# Reading a Protein Surface: A Minibinder for an AraC-Family Regulator

## The target and its site

The target is an AraC-family transcriptional regulator from Bacillota, shown here as a chain that may be only one domain of the protein. Members of this family typically bind DNA through helix-turn-helix motifs.

Target: MDMKDLILEIIEHIESNLGQEMNLDTIADKFGYSKFHLNRIFFENVGATIYKYIQFRRLSVAAEKLVTTGKPIVEIAYDTGYQSQQAFSIAFRQFYGYTPLQYRRIGVFIPLLKRFTAQNIIISLYENINMPFAA

The binder is a small helical protein of 87 residues.

Starting binder: MSEEMEKILSELYDRLYDLLREATGNDDLVDQIMGNIFIAIMKGIDLKEEFLEILKKLASDDKEYEELSEVFTKFYDLFKEFKKERQ

This is the structural model for those sequences.
């Protein structure tokens, strides 16, 4: 399997399972590689570890739901793969600089980094293998 | 040489992962710690002592800490050497 095809398959698996239990162990088993090897090739091509990519994507989906829905914060936490509202709130504040409630009150989803980074990574991998990752 | 290093690193990674899972009972926390170690080494950030302090806090007794620190140190030092050879 081509390296770029493998990376895209890993990304597709992650994107399809953000709300489900998912960790490096199960991903490594699914793709038939060691955890170390898979993280190394993913970091070299994406610029993040698999865990960090999952965390980043979960928080981005949660941020969108906070702004676009009236769902309880605890429900958004579980829908995006967190095991508790407390774990979600800590992670969300570390990434966005606001609590989930504060972010909801702002009312503006800022899709810049998460969506463009994921979109640019995918586009770079397909369209131009010589281009570095777009920030 | 670097193929043998990578095989040993994969084995050490898995051992450290399993020891941390056993110590914490929390897969998410293990993934976070392993990811931070990986990133620090890949970015050339010297946090070895800080990671050892974290492992000491996670261990339930001196015996568990001794095992965690031994495997971590082997992994950390070999991974730094592996990265140096690939530069």
């Amino acid at each position: 399997m081509d390296m770029k095809d493998l990376i895209l398959e890993i990304i597709e698996h992650i994107e399809s399972n953000l709300g489900q239990e998912m960790n490096l162990d199960t991903i490594a088993d699914k793709f038939g590689y060691s955890k170390f090897h898979l993280n190394r090739i993913f970091f070299e091509n994406v610029g993040a570890t698999i865990y960090k990519y999952i965390q980043f994507r979960r928080l981005s989906v949660a941020a969108e739901k906070l702004v676009t829905t009236g769902k309880p914060i605890v429900e958004i936490a579980y829908d995006t793969g967190y095991q508790s509202q407390q774990a979600f709130s800590i992670a969300f504040r570390q990434f966005y600089g606001y609590t989930p409630l504060q972010y909801r009150r702002i009312g503006v989803f800022i899709p810049l980094l998460k969506r463009f980074t994921a979109q640019n990574i995918i586009i770079s991998l397909y369209e131009n293998i010589n281009m570095p990752f777009a920030a | 040489m670097s193929e043998e290093m990578e095989k040993i690193l994969s084995e050490l990674y898995d051992r450290l992962y399993d020891l941390l899972r056993e110590a914490t009972g929390n897969d998410d926390l293990v993934d976070q710690i392993m990811g931070n170690i990986f990133i620090a080494i890949m970015k050339g950030i010297d946090l070895k002592e800080e990671f050892l302090e974290i492992l000491k806090k996670l261990a339930s007794d001196d015996k568990e800490y001794e095992e965690l620190s031994e495997v971590f140190t082997k992994f950390y030092d070999l991974f730094k050497e592996f990265k140096k050879e690939r530069q």

Both the structures and the outcomes below come from a structure prediction model; no assay has measured any of them.

In the starting model, the binder sits over a target surface centered on F36, an exposed aromatic residue. Binder residues L9, Y13, F38, F75, F79 and F82 all gather around it. The rim is polar and charged: the target's S34, K35, H37, N39 and R40 lie close by, with D25 to one side and F43, T49 and Y51 to another. A good partner therefore has to offer grease in the middle and well-matched polar groups around it.

Each step below makes one substitution in the reference, meaning the best design so far. If the prediction improves, the variant becomes the new reference.

## Helix 1, helix 2 and the loop after it

Q: Is S10L, on helix 1 of the binder, a gain-of-affinity substitution?

A: No, predicted affinity falls sharply, and the reference stays as it is. S10 hydrogen-bonds to the target's S34. With leucine there, the model no longer settles on a reliable placement for the binder, so there are no new contacts to read. A likely reason is that leucine is bulkier than serine and cannot make that hydrogen bond.

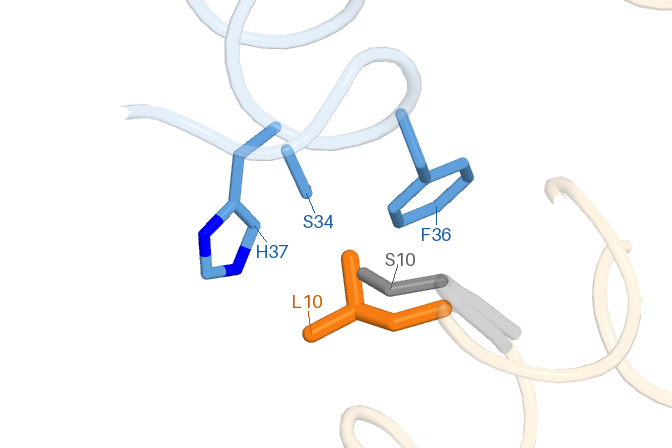
Close-up of S10L, with the old side chain in gray, the new one in orange and the target's S34, F36 and H37 in blue. Throughout, dashed lines are the polar contacts of just the one model drawn; only those that persist from model to model count as bonds in the text.

Q: I'm deciding whether to order the I45Y variant of this binder, which changes the loop after helix 2. Does it bind the target better or worse than the reference?

A: Better; predicted binding improves, and I45Y is carried forward. I45 has no lasting contact with the target. Y45 hydrogen-bonds to the backbone of F116 and lies against T117, A118 and I121. The whole pose also shifts, bringing the binder's L29 and Q32 to the target's N128 and I33 to L125. Perhaps a side chain with a polar end suits this loop better than purely greasy isoleucine, though the shift makes the cause hard to isolate.

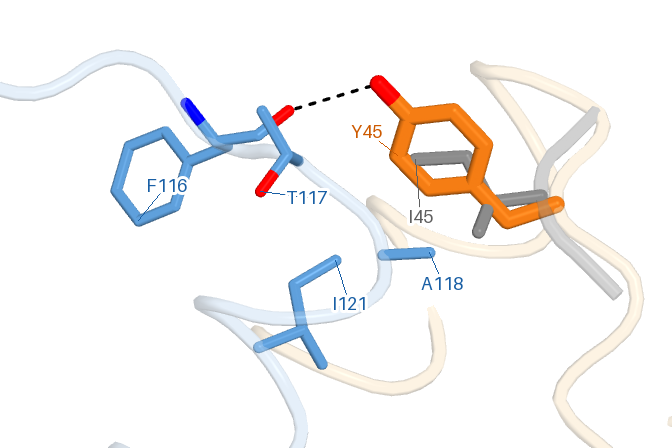
Close-up of I45Y, the old binder laid onto the new pose, with the target's F116, T117, A118 and I121.

Q: Is the N36F variant, changed on helix 2, predicted to strengthen or weaken binding to the target?

A: Predicted to weaken it, so N36 stays. N36 hydrogen-bonds to the target's K52 and S124 while resting against I121 and L125. F36 in the binder touches more of the surface, reaching K52, F116, I121, S124 and L125, but its side chain cannot hydrogen-bond. The inference is that extra greasy contact does not repay the lost polar ones.

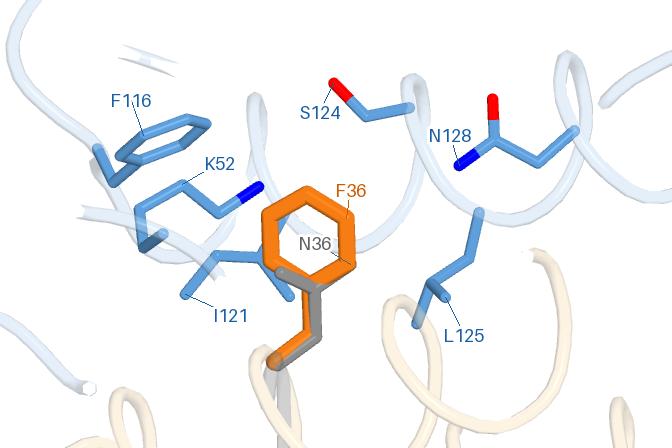
Close-up of N36F, with the target's K52, F116, I121, S124, L125 and N128.

Q: Is Y45K, back in the loop after helix 2, a gain-of-affinity substitution?

A: No, predicted affinity is about unchanged, and Y45 remains in the reference. The lysine loses the hydrogen bond to the F116 backbone and the contacts with T117, A118 and I121. The pose shifts again, and L29, Q32 and I33 let go of N128 and L125. The contacts do not explain why so much can vanish at so little predicted cost. They do caution against crediting the tyrosine's own contacts for the earlier gain.

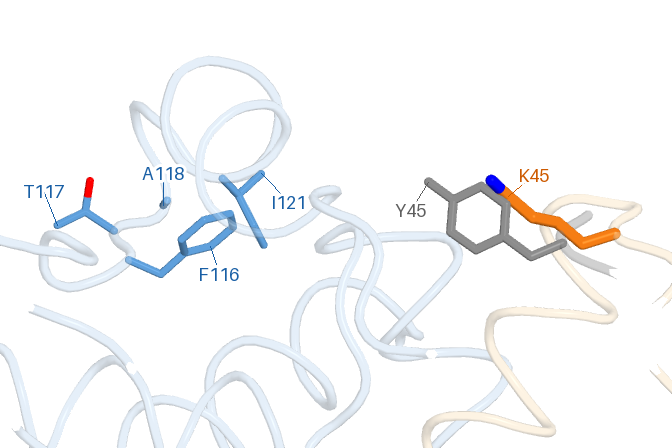
Close-up of Y45K, with the target's F116, T117, A118 and I121.

## Along helix 1

Q: I'm deciding whether to order the R21V variant, changed toward the end of helix 1. Does it bind the target better or worse than the reference?

A: Neither; predicted binding is about the same, and R21 is kept. R21 forms a salt bridge with the target's D25, while V21 has no steady partner. Elsewhere, the binder's E6 now touches H37 and K43 touches F116. That salt bridge seems to contribute little overall, perhaps because these small gains offset its loss.

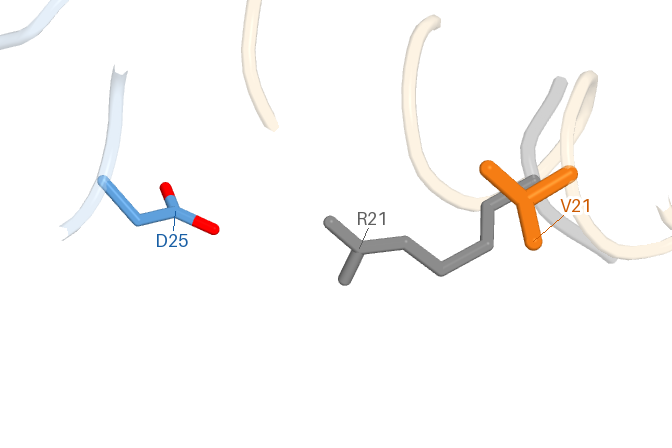
Close-up of R21V, with the target's D25.

Q: Is the Y13L variant, changed in the middle of helix 1, predicted to strengthen or weaken binding to the target?

A: Predicted to weaken it, by a large margin; Y13 stays. Y13 lies against the target's L24, K35 and F36 and hydrogen-bonds to N39. The leucine variant has no dependable predicted pose. Leucine is still greasy, so the likely loss is the aromatic ring beside F36 and K35.

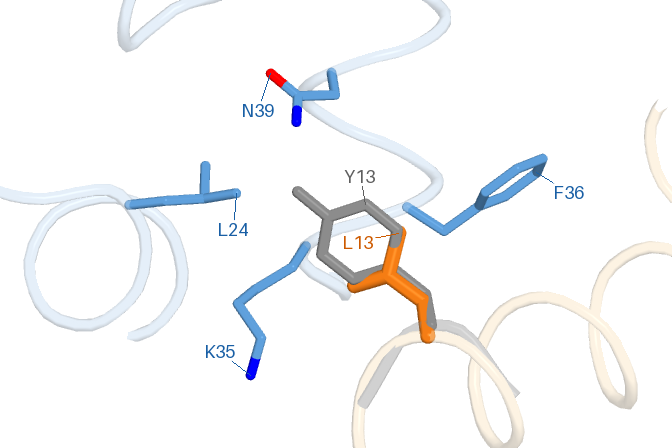
Close-up of Y13L, with the target's L24, K35, F36 and N39.

Q: Is S10H, one helical stretch earlier, a gain-of-affinity substitution?

A: No, it greatly reduces predicted affinity, and the reference keeps S10. The serine's hydrogen bond to the target's S34 is gone, and the model cannot place the variant with any confidence. Histidine can hydrogen-bond, so polarity alone does not rescue this position. Its larger size is the likelier problem.

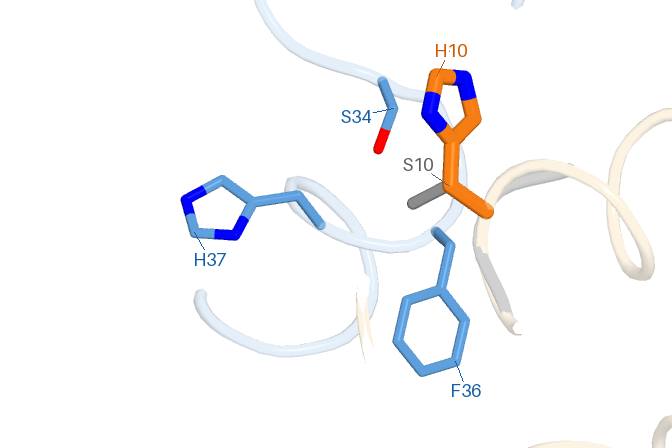
Close-up of S10H, with the target's S34, F36 and H37.

Q: I'm deciding whether to order the D14W variant, changed right next to Y13. Does it bind the target better or worse than the reference?

A: Much worse; predicted binding drops steeply, and D14 is retained. In the reference, D14 is only loosely in touch with the target's K35, although it formed a salt bridge with that lysine in the starting model. With tryptophan, the predicted pose falls apart. The substitution trades a negative charge near a positive lysine for a large neutral ring, a plausible reason for the fall.

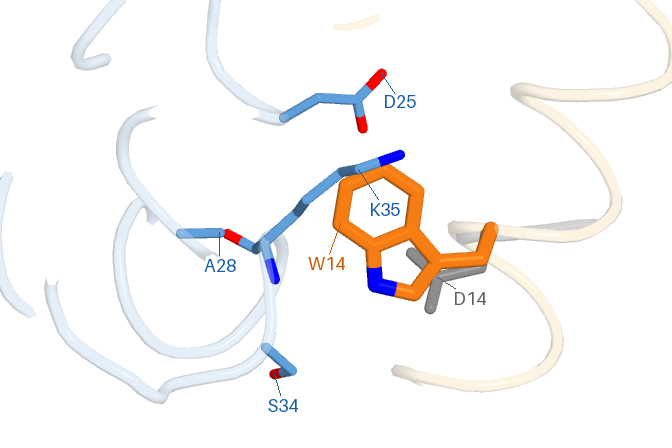
Close-up of D14W, the variant laid onto the earlier design's pose, with the target's D25, A28, S34 and K35.

## Helix 2 and its neighbors

Q: Is the I33V variant, changed on helix 2, predicted to strengthen or weaken binding to the target?

A: Predicted to strengthen it, so I33V joins the reference alongside I45Y. Both side chains rest against the target's L125, so the direct contact hardly changes. Nearby, the binder's N36 gains a hydrogen bond to the backbone of I121, and A40 now meets I121 as well. Valine is slightly smaller, which may let the helix settle more closely, but the contacts only hint at this.

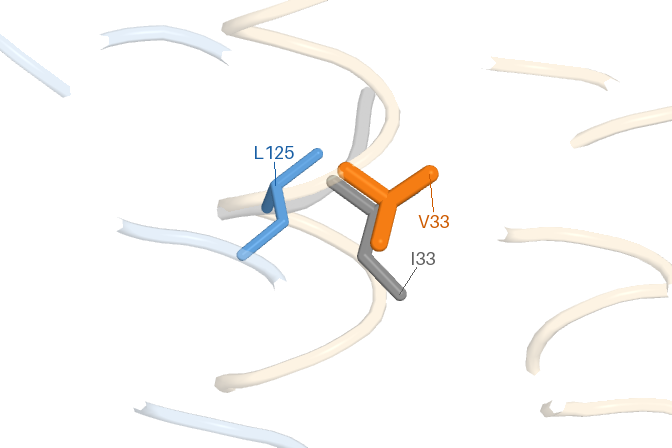
Close-up of I33V, with the target's L125.

Q: Is R21W, toward the end of helix 1, a gain-of-affinity substitution?

A: No, it reduces predicted affinity, and R21 remains. The salt bridge with the target's D25 disappears, and the tryptophan finds no lasting contact in its place. The binder's Y17 also leaves K35, and F38 leaves F43. Valine lost the same salt bridge without a clear penalty, so the bulk of the tryptophan is the more likely culprit.

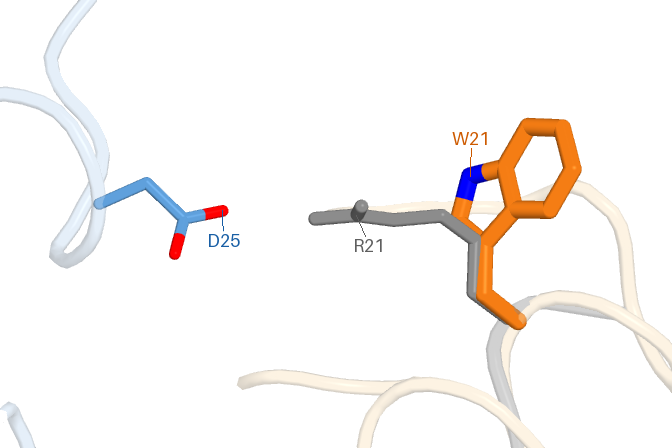
Close-up of R21W, with the target's D25.

Q: I'm deciding whether to order the F82I variant, changed on helix 4. Does it bind the target better or worse than the reference?

A: Worse; predicted binding drops, and F82 is kept. F82 covers the target's F36 and R40, but I82 holds on to neither. Some contacts appear elsewhere: Y17 meets D25, while D31 touches N23 and hydrogen-bonds to the backbone of L24. They do not make up the difference. Isoleucine is greasy but smaller and not aromatic, which probably explains the lost cover.

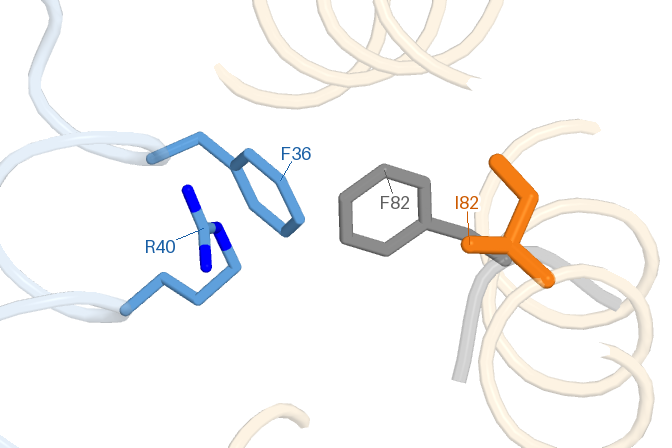
Close-up of F82I, with the target's F36 and R40.

Q: Is the D28R variant, changed near the start of helix 2, predicted to strengthen or weaken binding to the target?

A: Predicted to weaken it; the reference keeps D28. D28 hydrogen-bonds to the target's Y51. R28 instead forms a salt bridge with E21 and a hydrogen bond to the backbone of G81, but it also comes near the positively charged R58. The binder's L29 loses I129 too. Repulsion from R58 may undercut the new attractions.

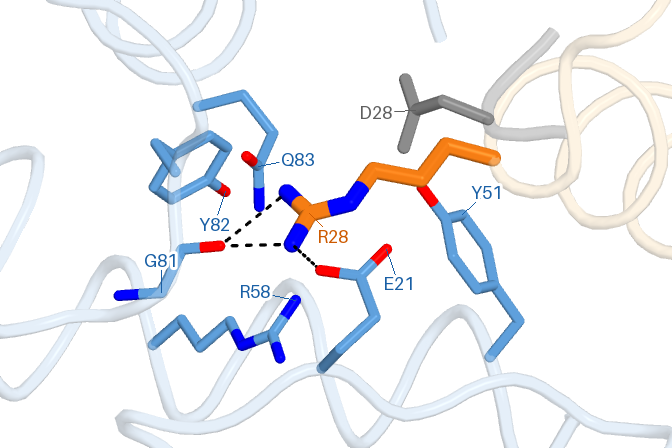
Close-up of D28R, with the target's E21, Y51, R58, G81, Y82 and Q83.

## Around S34, the L125 patch and F36

Q: Is S10W, on helix 1 opposite S34, a gain-of-affinity substitution?

A: No, predicted affinity collapses, and S10 stays. The hydrogen bond to the target's S34 is lost, and the variant yields no trustworthy pose. Leucine, histidine and tryptophan differ in chemistry, but all are larger than serine. Limited room is the reason that fits all three.

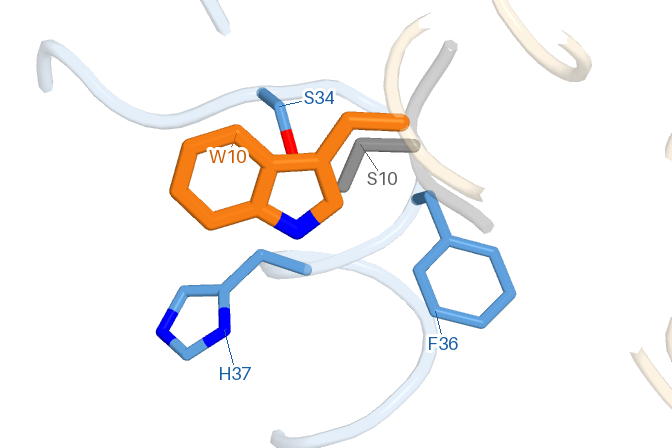
Close-up of S10W, with the target's S34, F36 and H37.

Q: I'm deciding whether to order the F51Y variant, changed on helix 3. Does it bind the target better or worse than the reference?

A: Worse; predicted binding drops, and F51 is retained. F51 nestles among the target's I121, I122 and L125. In the variant the pose shifts, leaving Y51 of the binder with only a faint brush against P132. I54 picks up F133, but L29 loses I129, Q32 loses its hydrogen bond to N128, and V33 loses L125. The added hydroxyl is probably a poor match for such a greasy patch.

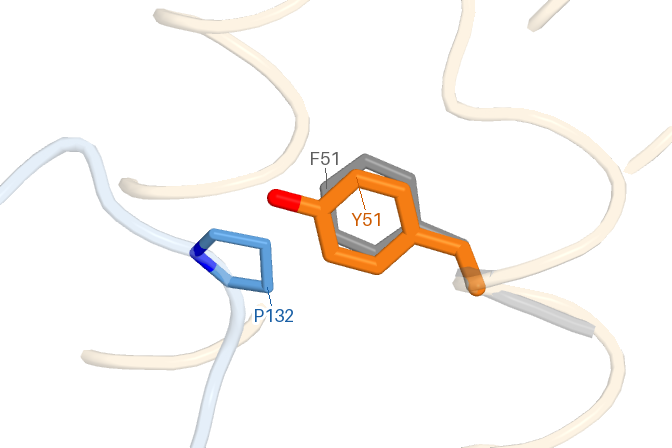
Close-up of F51Y, the old binder laid onto the new pose, with the target's P132.

Q: Is the F75I variant, changed on helix 4, predicted to strengthen or weaken binding to the target?

A: Predicted to weaken it, so F75 remains. F75 lies against the target's F36, and I75 makes no steady contact. Y17 gains D25 and D31 gains a hydrogen bond to the L24 backbone, but D27 comes near E21, which is also negative. Y13 loses L24, N36 loses its hydrogen bond to K52, and A40 loses I121. As with F82I, isoleucine seems too small, or too unlike an aromatic ring, to cover F36.

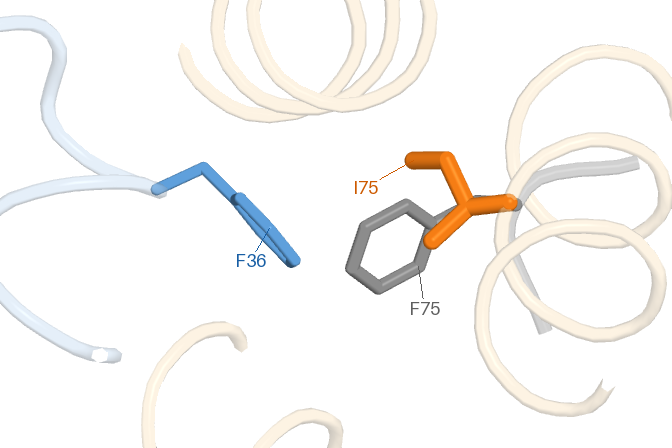
Close-up of F75I, with the target's F36.

## From the K52 corner to the E44 edge

Q: Is G35D, on helix 2, a gain-of-affinity substitution?

A: Yes, predicted affinity improves by a large margin, and G35D is carried forward with I45Y and I33V. G35 has no side chain to offer and only grazes the target's T49. D35 hydrogen-bonds to T49, touches Y51 and forms a salt bridge with K52. E6 also reaches H37, and K57 reaches M131. The gain comes despite losses on helix 1: Y13's hydrogen bond to N39, Y17's contact with K35 and R21's salt bridge with D25. A negative charge placed beside K52 is the natural inference.

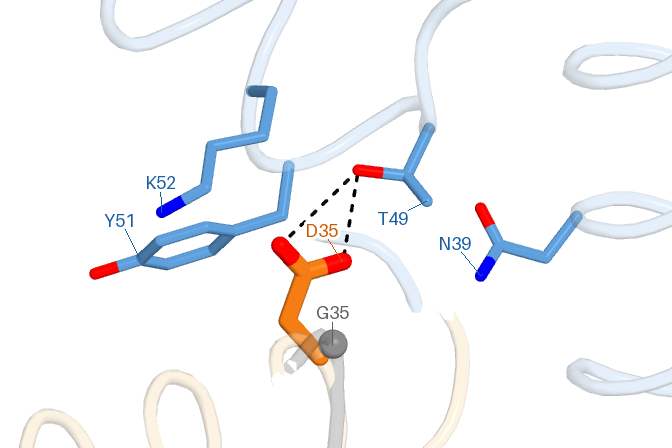
Close-up of G35D, with the target's N39, T49, Y51 and K52.

Q: I'm deciding whether to order the Y13R variant, changed on helix 1. Does it bind the target better or worse than the reference?

A: Far worse; predicted binding plunges, and Y13 stays. Y13 still lies against the target's K35 and F36. With arginine, the model finds no convincing pose. Like leucine, arginine lacks the aromatic ring, and it also brings a positive charge toward K35.

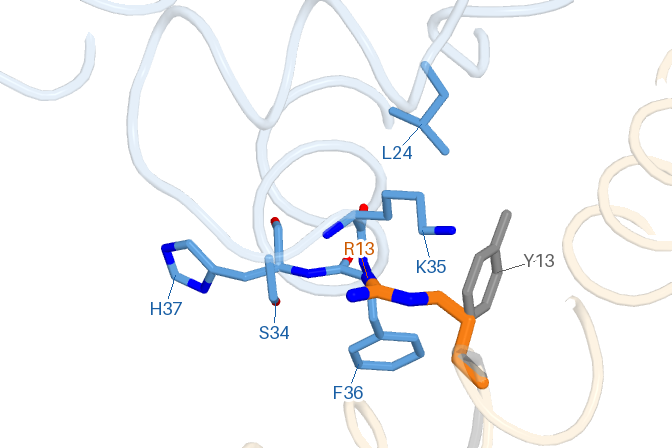
Close-up of Y13R, the variant laid onto the earlier design's pose, with the target's L24, S34, K35, F36 and H37.

Q: Is the K57M variant, changed on helix 3, predicted to strengthen or weaken binding to the target?

A: Neither; predicted binding stays about the same, and K57 is kept. K57 touches the target's Y126 and M131, while M57 keeps only Y126. Both are long, flexible side chains, which may be why the swap matters so little.

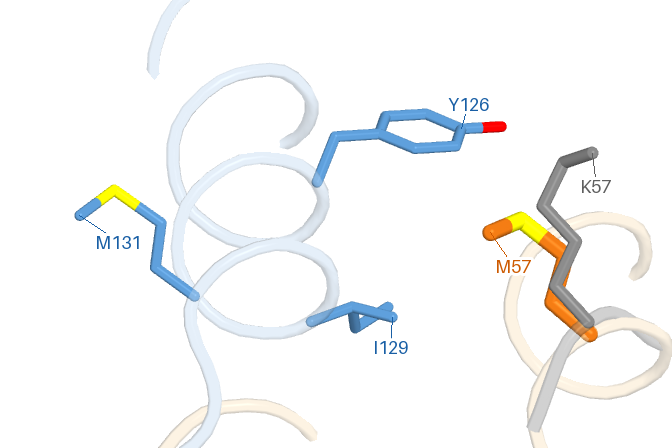
Close-up of K57M, with the target's Y126, I129 and M131.

Q: Is R86M, near the end of helix 4, a gain-of-affinity substitution?

A: No, predicted affinity is roughly unchanged, and R86 remains. R86 forms a salt bridge with the target's E44 but also sits near R40, another positive charge. M86 has only glancing contact with both. Attraction and repulsion may largely cancel, so removing both changes little.

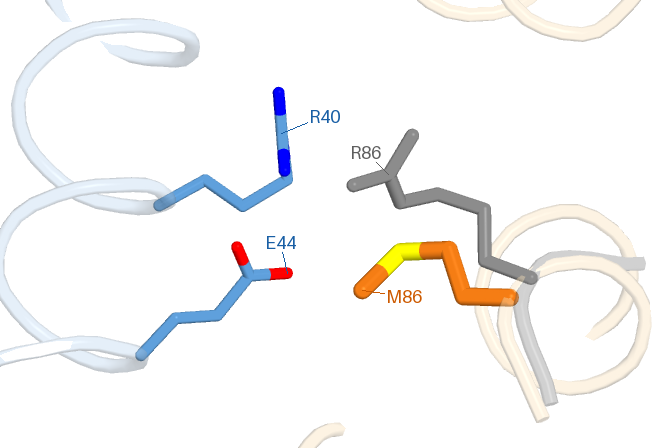
Close-up of R86M, with the target's R40 and E44.

## The best design

The best design overall is the variant from the G35D step, which carries I45Y, I33V and G35D together. It is predicted to bind far better than the starting binder, with a confident modelled interface.

Final binder: MSEEMEKILSELYDRLYDLLREATGNDDLVDQVMDNIFIAIMKGYDLKEEFLEILKKLASDDKEYEELSEVFTKFYDLFKEFKKERQ

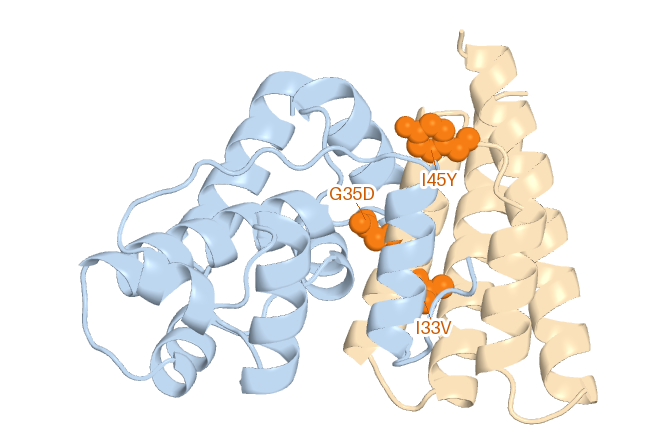
The whole final complex, with the target in pale blue, the binder in pale orange and the side chains that differ from the start shown as orange spheres.

## What this target wants from a binder

The predictions favor an aromatic cluster over the target's F36. Binder positions 13, 75 and 82 each want their aromatic residue: leucine or arginine at 13, and isoleucine at 75 or 82, all weaken the prediction. L9, F38 and F79 join the cluster in the model, but no substitution tests them.

Around that cluster, the fit is tight and the charges matter. Position 10, facing S34, favors small serine over anything bulkier tried there. Position 14 favors aspartate near K35, at least over tryptophan. Position 35 favors aspartate, which can engage T49 and K52, and this is the largest predicted gain. Position 28 favors aspartate over an arginine that would approach R58.

The second greasy patch, around I121, I122 and L125, favors phenylalanine at 51 and valine at 33. Next to it, position 36 favors asparagine, whose polar contacts seem worth more than a larger greasy surface. At 45, tyrosine is predicted to beat isoleucine, but lysine does about as well, so the exact need there is unsettled.

Positions 57 and 86 look tolerant of methionine. Position 21 tolerates valine but not tryptophan. What the predictions advise against is bulk opposite S34, positive charge near K35 or R58, and trading aromatic rings over F36 for smaller greasy side chains.